# Antibody Fv variants against an acyl-CoA thioester hydrolase

Target, acyl-CoA thioester hydrolase from Arcobacteraceae: MQIRVYYEDTDAGGVVYHANYLKYCERARSEFFFQAGLTPVIDDAHFVIRKMDCDFLKSAFFADMLDVTSRIEIINRASFVMIQEIKRNGEVLFRTRATLVLAKDGKPKKIDSNIKDLLQSLFAKIEQ

Starting Fv, with VH and VL each numbered sequentially: VH: QVQLVQSGAEVKKPGASVKVSCKASGYTFTEMKINWMRQAPGQGLEWMGWIDPRYGTTTYADKFQGRVTFTLDTSISTAYMELSRLRSDDTAVYYCARDGLVGGSLGKWGQGTLVTVSS VL: DVVMTQSPLSLPVTLGQPASISCRSSQSLEAVPDINLLHWYLQKPGQSPQLLIYLNHYRVSGVPDRFSGSGSGTDFTLKISRVEAEDVGVYYCMQSLQQPFTFGQGTKLEIK

In silico complex, binder last:
């Protein structure tokens, strides 16, 4: 997924605020659903980040064209882990390992075989 | 259990209006769209549109635009469909349905409301 | 509008035999690779339609595994591996890719 950096994402010097890398990653995750004509809601459950491990490797700047890549690392019974990278011309600027849960009414929802297969299809993760 | 309970059958004359209710229970009413369909006697299903209870926004199929209105009463978890300027070919069973596991999949349906339009 | 065409419109089947219902769309329903916005419903006599399969592949909880969906793009098939008496009714395919959402004409499955 490609994202243009606008001034609203940056400080006065045109440097992207670190928190905005997390927003870019969220847009990229959601966009897989939107492009499929879906929303990131499954059986009244929505995705919640439980944990993120972030590496801030290099700065992004105003007017940069960024490429956000996303892949599923593992799908567990009640959570799944995504690896997302933000790149500029192939150079990784930011990397995260995010643990997500499906939450319904404040409680985790099981990821059954249908949901697991749907997530794999949406994120085009080749495990076959 | 998710339930959608519709109002009873109605008999109307051409030119009149009808308002069908759809009372939801067993889930958070404001989280899921309510779709409306109809089925003429011996015929297939026809989608009329939806209402999004989160925002009160509506979408109407072009065929019904200008004649149909979807409304809500969130205090009693109820959706309404009003069809005006009734014609004899509006005789049908009208259904409400909630989105299913994913949007657009119409996972739970009301029991249907027969509307008969006769002169 | 996306036109959905089912065949056959009438399907008499012997108990225990397989059944196959075809659904064709006038446009591809594949929104992204492997995701087709096509759903299958059964309307039993005197009842409201019930969702059987969503996104062509996924059975709703409680739907027997003798029901399966296959195909992609413009051509879809609902299969029943062994027809039982409770399977009698009218089957509809429906697309949710483009408004207005549209249904096939229905396939009436009967036991002969």
């Amino acid at each position: 997924m490609q994202i243009r950096v606008y001034y609203e994402d940056t400080d006065a010097g045109g440097v992207v605020y670190h928190a905005n890398y997390l927003k870019y990653c969220e847009r990229a995750r959601s966009e897989f659903f939107f492009q499929a004509g879906l929303t990131p809601v499954i059986d009244d459950a929505h995705f919640v980040i439980r944990k993120m491990d972030c590496d801030f490797l290099k700065s992004a700047f105003f007017a940069d064209m960024l490429d956000v890549t996303s892949r599923i690392e593992i799908i567990n019974r009640a959570s799944f882990v995504m690896i997302q990278e933000i790149k500029r011309n192939g150079e990784v600027l930011f990397r995260t390992r995010a643990t997500l849960v499906l939450a319904k009414d404040g409680k985790p929802k099981k990821i059954d075989s249908n949901i697991k297969d749907l997530l794999q299809s949406l994120f085009a993760k080749i495990e076959q | 259990q998710v339930q959608l309970v519709q109002s009873g059958a109605e008999v109307k004359k051409p030119g009149a209006s009808v308002k069908v209710s759809c009372k939801a229970s067993g889930y958070t009413f404001t989280e899921m769209k309510i779709n409306w369909m109809r089925q003429a006697p011996g015929q297939g299903l026809e989608w009329m549109g939806w209402i999004d209870p989160r925002y009160g926004t509506t979408t109407y199929a072009d065929k019904f635009q200008g004649r149909v209105t979807f409304t809500l009463d969130t205090s009693i978890s109820t959706a309404y469909m009003e069809l005006s300027r009734l014609r004899s070919d509006d005789t049908a069973v009208y259904y409400c349905a909630r989105d299913g596991l994913v949007g657009g999949s119409l996972g739970k349906w009301g029991q249907g409301t027969l509307v008969t339009v006769s002169s | 509008d996306v036109v959905m065409t089912q065949s056959p419109l009438s399907l008499p089947v012997t108990l225990g035999q397989p059944a196959s219902i075809s659904c064709r769309s006038s446009q591809s329903l594949e929104a992204v690779p492997d995701i087709n916005l096509l759903h299958w419903y059964l309307q039993k006599p005197g009842q409201s339609p019930q969702l059987l399969i969503y996104l062509n592949h996924y059975r709703v909880s409680g739907v027997p595994d003798r029901f399966s969906g296959s195909g992609s793009g413009t051509d879809f098939t609902l299969k029943i591996s062994r027809v039982e008496a409770e399977d009698v009714g009218v089957y509809y395919c429906m697309q949710s890719l483009q408004q207005p959402f549209t249904f096939g004409q229905g396939t009436k499955l009967e036991i002969k």

All complexes here are computed models, and all binding outcomes are predictions rather than measurements.

## Trial 1: VL V32Y and VL Y58W

In the starting design, VL V32 rests against target Q35 and A36. VL Y58 lies along target N114, D117 and L118, hydrogen-bonding to D117. With both swaps, binding drops, per model. The variant has no reliable placement. Added bulk may be responsible, but neither swap can be singled out.

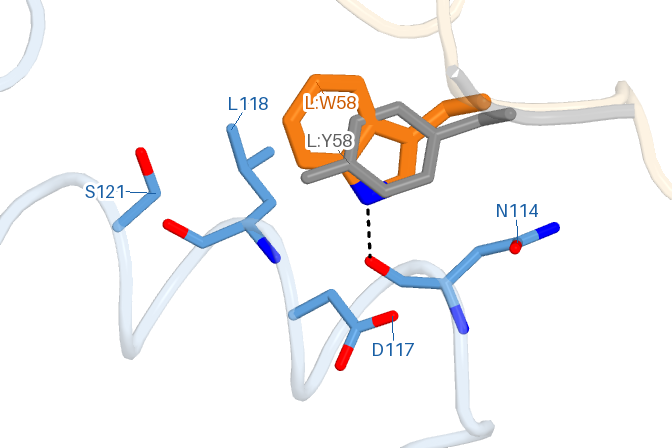
VL Y58W, with the old side chain gray, the new one orange, and target N114, D117, L118 and S121 blue. Only one of the repeated predictions is pictured each time, with dashes for its possible hydrogen bonds; only those that persist from model to model count as bonds in the text.

## Trial 2: VL I35L

VL I35, in CDR-L1, sits against the helical target residues S121 and L122. Applied to the running best, I35L disfavors predicted binding. Its contacts are uncertain. Leucine matches isoleucine in size and greasiness, so the position of the branch probably matters.

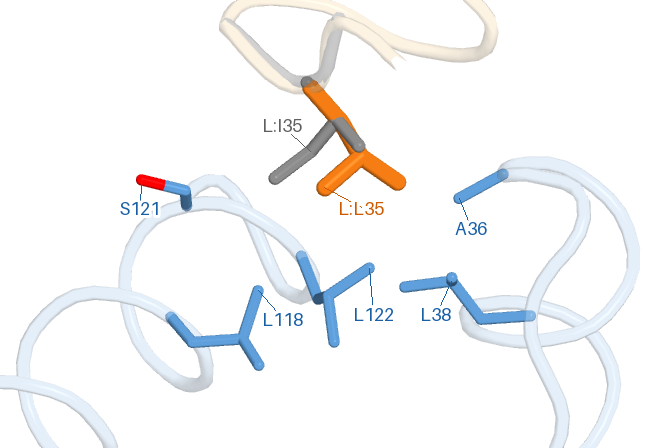
VL I35L, laid onto the earlier design's pose, near target L38, S121 and L122.

## Trial 3: VL Y58R

This swap replaces the CDR-L2 tyrosine that hydrogen-bonds to target D117. The variant's modeled grip is looser than before, and no dependable pose emerges. Arginine could in principle pair with aspartate, but charge seems a poor substitute for a ring lying against the helix.

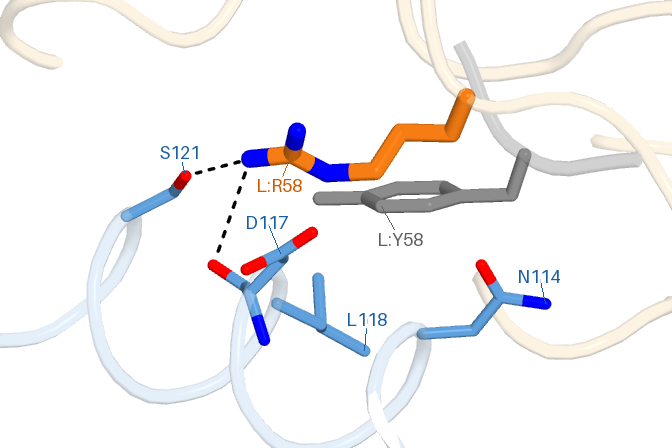
VL Y58R beside target N114, D117, L118 and S121.

## Trial 4: VL Y58H

Histidine puts a smaller ring where VL Y58 covers target N114, D117 and L118. With it in place, the target is predicted to be engaged worse than by the running best. The geometry is unresolved; histidine may be too short to both cover the helix and reach D117.

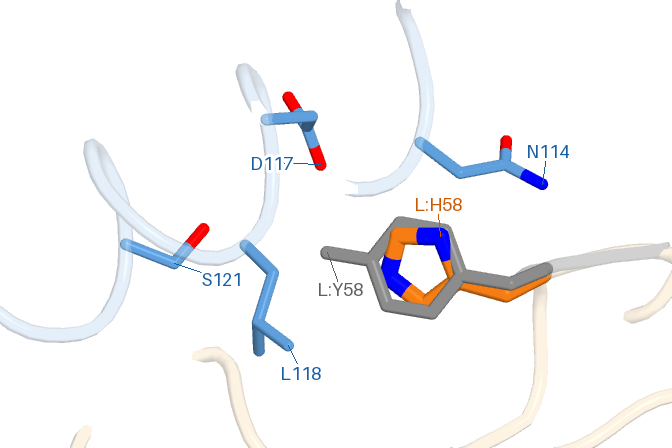
VL Y58H, superimposed on the earlier design's pose, with target N114, D117 and L118.

## Trial 5: VL I35Q

A polar amide replaces the hydrocarbon touching target S121 and L122. The computed binding call is weakened relative to the running best. Glutamine cannot be placed with confidence. Taken with I35L, this suggests the site prefers both nonpolar character and isoleucine's shape.

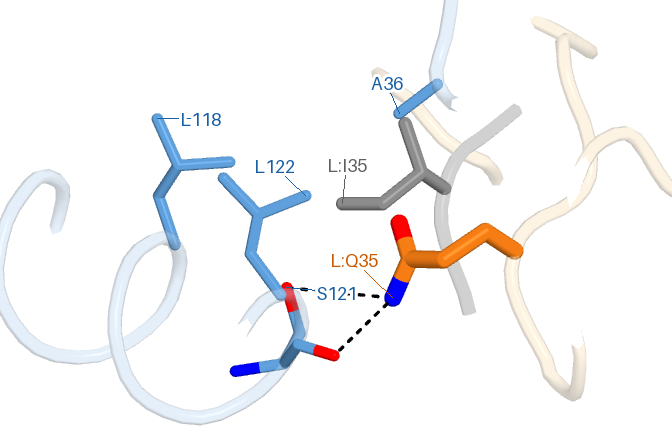
VL I35Q among target A36, L118, S121 and L122.

## Trial 6: VL Y58K

Lysine trades the ring against target N114, D117 and L118 for a flexible, charged chain. Following the swap, the Fv is expected to bind more weakly. Its pose is unclear, but as with arginine, positive charge apparently does not repay the lost packing.

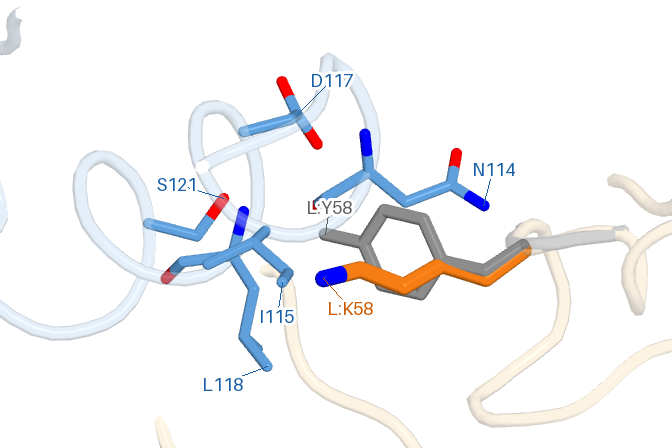
VL Y58K, laid onto the earlier design's pose, near target N114, I115, D117 and L118.

## Trial 7: VL Y58F

Phenylalanine keeps the ring and removes the hydroxyl, tyrosine's means of hydrogen-bonding to target D117. Binding falls, per model. No trustworthy contacts are available, but so small a change suggests that the hydroxyl matters along with the ring.

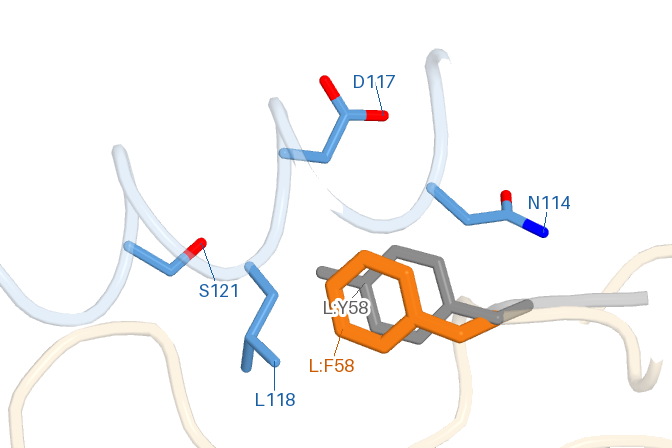
VL Y58F alongside target N114, D117, L118 and S121.

## Trial 8: VL R59Y

VL R59, in CDR-L2, makes a backbone hydrogen bond to target N114. Applied to the running best, still the starting design, R59Y disfavors modeled binding. The complex is poorly defined, and a backbone contact does not explain why the side chain matters.

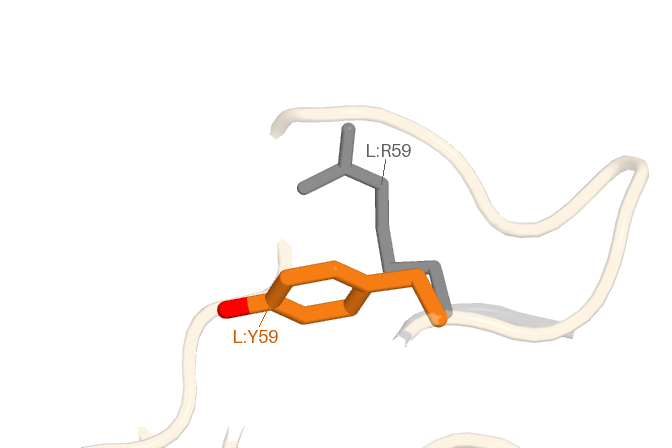
VL R59Y, with no target residue close enough to draw.

## Trial 9: VH E31N and VL P33N

VH E31, in CDR-H1, only grazes target D44, while VL P33, in CDR-L1, brushes target S121. The variant's predicted grip is tighter than before, and it becomes the running best.

VL N33 hydrogen-bonds to the backbone of target S121 and L122, while VH N31 lightly contacts target D44 and D105. Elsewhere, VH R98 gains a salt bridge to target D43, and VL L55 gains packing against target L118. The VL swap supplies a hydrogen-bond donor that proline lacks, and the VH swap removes a negative charge beside an acidic loop. Either or both could account for the gain.

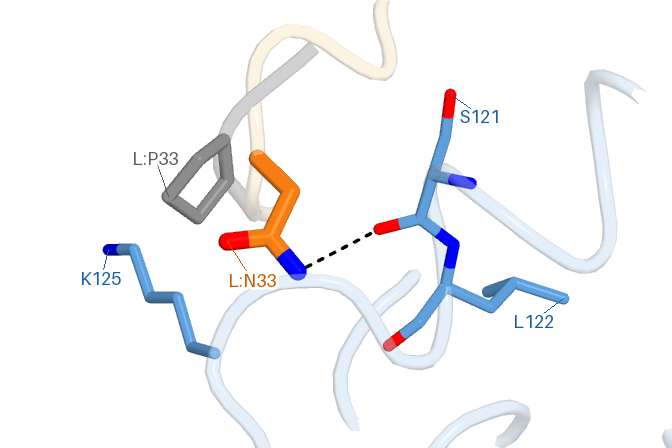
VL P33N next to target S121, L122 and K125.

## Trial 10: VL Y54H

VL Y54 is a framework residue in marginal contact with target N114. With histidine in place, the target is engaged far worse than by the running best, per model. No convincing pose results. That faint contact cannot explain so large a loss; the tyrosine may instead support neighboring CDR-L2.

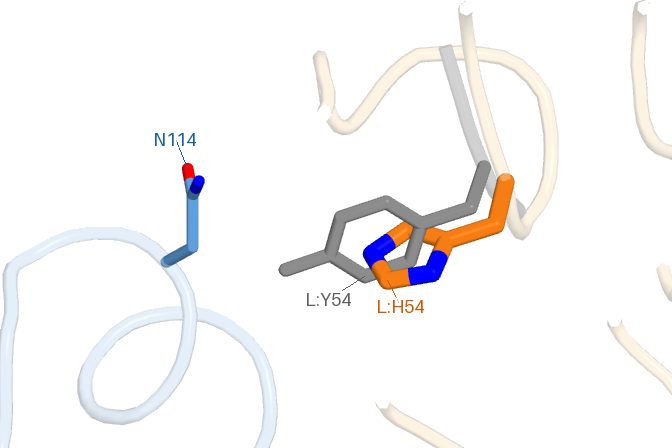
VL Y54H near target N114.

## Trial 11: VL V32L

Leucine lengthens the CDR-L1 side chain that meets target Q35 and A36. The computed binding call is greatly weakened relative to the running best. The new contacts are unknown. A snug site with little spare room would fit both this result and the earlier variant containing V32Y.

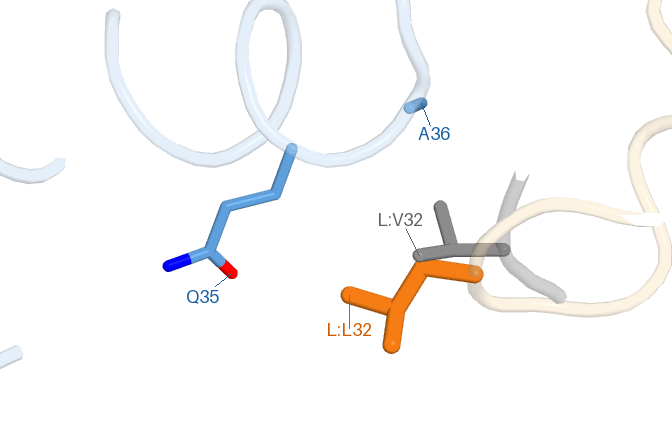
VL V32L beside target Q35 and A36.

## Trial 12: VL I35V and VL R59Y

These swaps shorten the side chain against target S121 and L122 and replace the arginine with a backbone bond to target N114. Following both, the Fv is predicted to bind much more weakly, with no settled pose. Valine may leave a packing gap, but R59Y already scores as a loss alone, so the share due to I35V is unclear.

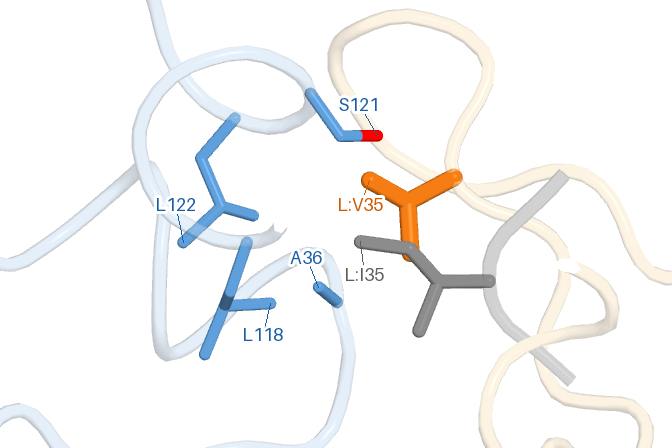
VL I35V among target A36, L118, S121 and L122.

## Trial 13: VH N31S

VH N31 skims target D44 and D105. With serine there, binding drops sharply, per model, and the complex cannot be reliably positioned. Those slight contacts do not account for the size of the drop. Since serine is also neutral, avoiding negative charge seems insufficient, and asparagine's reach or amide may count.

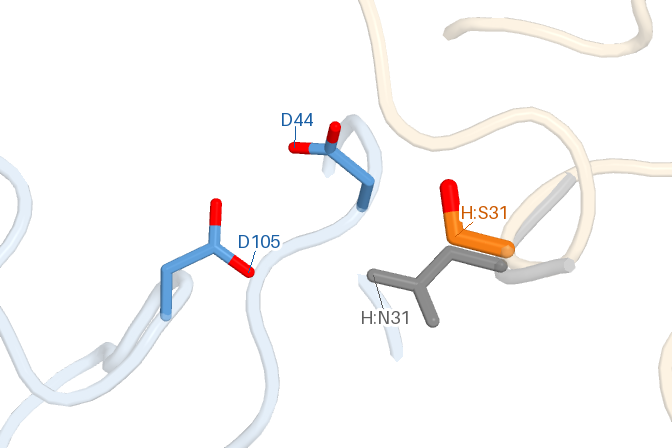
VH N31S near target D44 and D105.

## Trial 14: VL H57K

VL H57, in CDR-L2, has no consistent contact with the target. Applied to the running best, H57K favors predicted binding and is carried forward.

VL K57 forms a salt bridge with target D117, probably because lysine is longer and more reliably charged than histidine. Placement appears decisive: at VL 58 lysine displaces a useful tyrosine, whereas at VL 57 it adds a contact beside it.

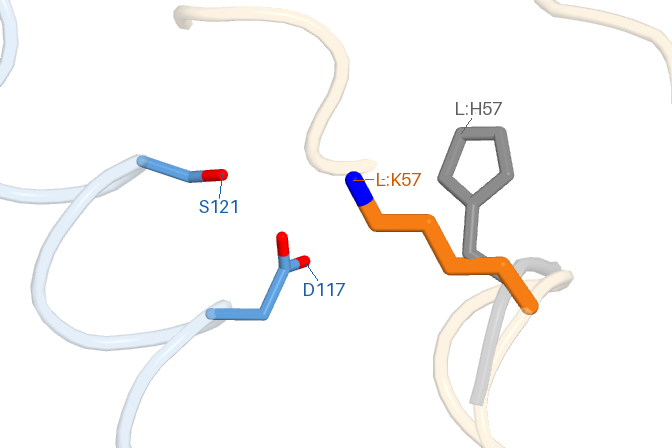
VL H57K with target D117 and S121.

## Trial 15: VL Y54F

This swap removes the hydroxyl from the framework tyrosine that grazes target N114. The variant's modeled grip is looser than before.

VL F54 still brushes N114, but VL L55 loses its packing against target L38 and L118, and the VL K57 salt bridge disappears. Together with Y54H, this suggests that the full tyrosine helps hold CDR-L2 in position.

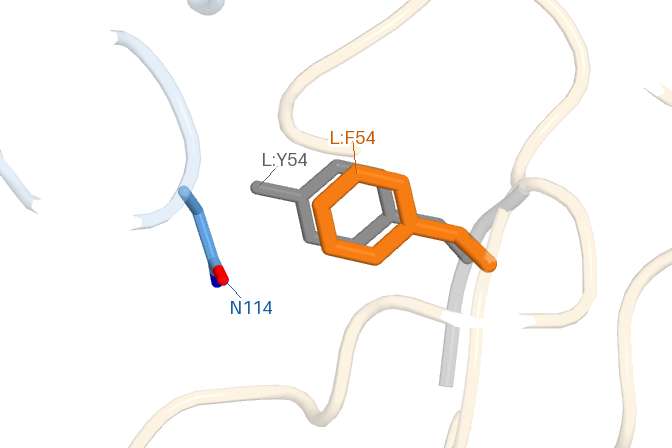
VL Y54F beside target N114.

## Trial 16: VH N31H and VL L37S

VH N31 lightly contacts target D44 and D105, and VL L37, in CDR-L1, leans on target G37. With both swaps in place, predicted engagement is worse than for the running best.

VH H31 packs against target D44 and hydrogen-bonds to it, while VL S37 only just reaches target A36. Lost leucine packing may outweigh the new bond, although the pair leaves each swap's effect open.

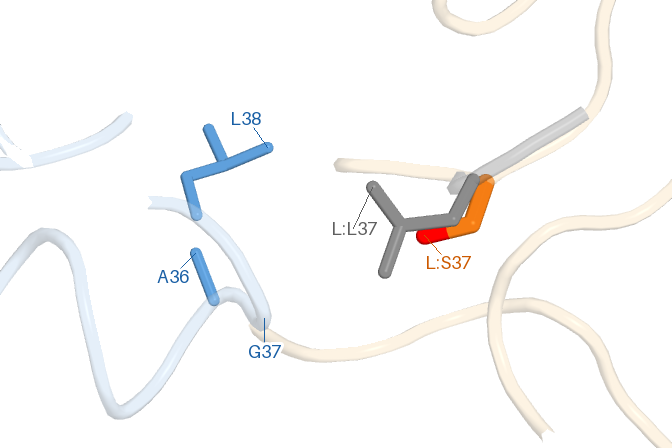
VL L37S near target A36, G37 and L38.

## Trial 17: VH L101V

VH L101, in CDR-H3, rests on target D43 and shares a backbone-to-backbone hydrogen bond with it. Following L101V, the Fv is expected to bind more strongly, and it becomes the running best.

Valine keeps both interactions. VH N31 gains a hydrogen bond to target D44, while VH M32 loses its packing on D43. The shorter, beta-branched side chain may let the VH loops settle differently against this acidic stretch.

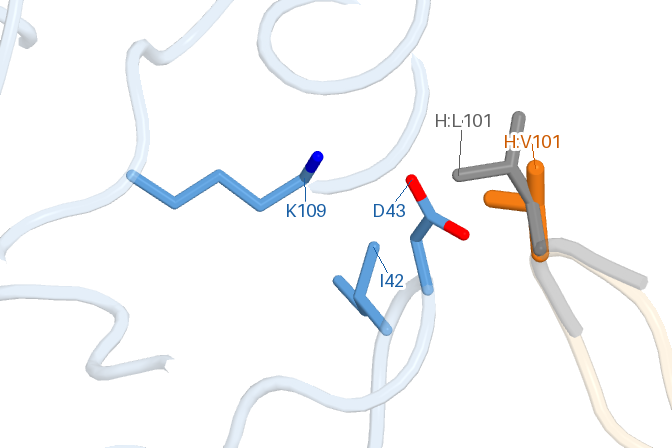
VH L101V with target I42, D43 and K109.

## The overall best design

The trial 17 variant carries VH E31N, VH L101V, VL P33N and VL H57K. Its predicted binding is far better than the starting design's, and its interface is modeled with moderate confidence.

Final Fv: VH: QVQLVQSGAEVKKPGASVKVSCKASGYTFTNMKINWMRQAPGQGLEWMGWIDPRYGTTTYADKFQGRVTFTLDTSISTAYMELSRLRSDDTAVYYCARDGVVGGSLGKWGQGTLVTVSS VL: DVVMTQSPLSLPVTLGQPASISCRSSQSLEAVNDINLLHWYLQKPGQSPQLLIYLNKYRVSGVPDRFSGSGSGTDFTLKISRVEAEDVGVYYCMQSLQQPFTFGQGTKLEIK

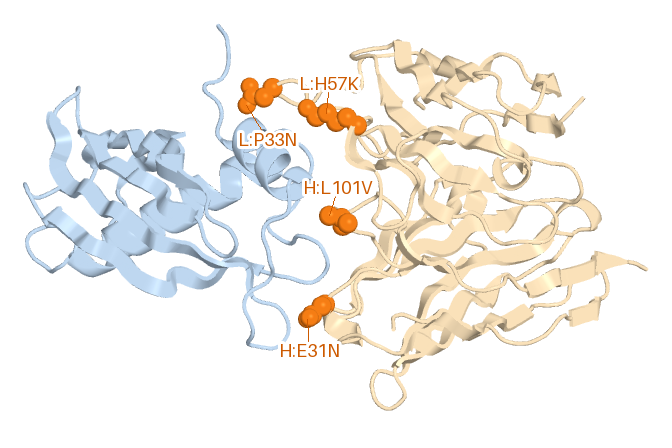
The final complex, with the target pale blue, the binder pale orange, and side chains that differ from the start as orange spheres.

## What this target wants from a binder

Along the target's N114–L122 helix, the predictions favor tyrosine at VL 58 for packing and hydrogen bonding, with lysine at VL 57 pairing with D117. Isoleucine at VL 35 and leucine at VL 55 supply nonpolar contact. Asparagine at VL 33 bonds to the target backbone at S121 and A124, though its benefit is never isolated. VL R59 and framework VL Y54 are best retained.

Around target Q35–L38, the favored design uses compact nonpolar residues: VL A31, VL V32 and VH V102. At target D43 and D44, the predictions favor valine at VH 101, with its backbone bond intact, and a neutral amide at VH 31.

The models argue against enlarging VL 32, reshaping VL 35 or making it polar, shortening VH 31 to serine, and replacing the tyrosine at VL 54 or VL 58, even with phenylalanine.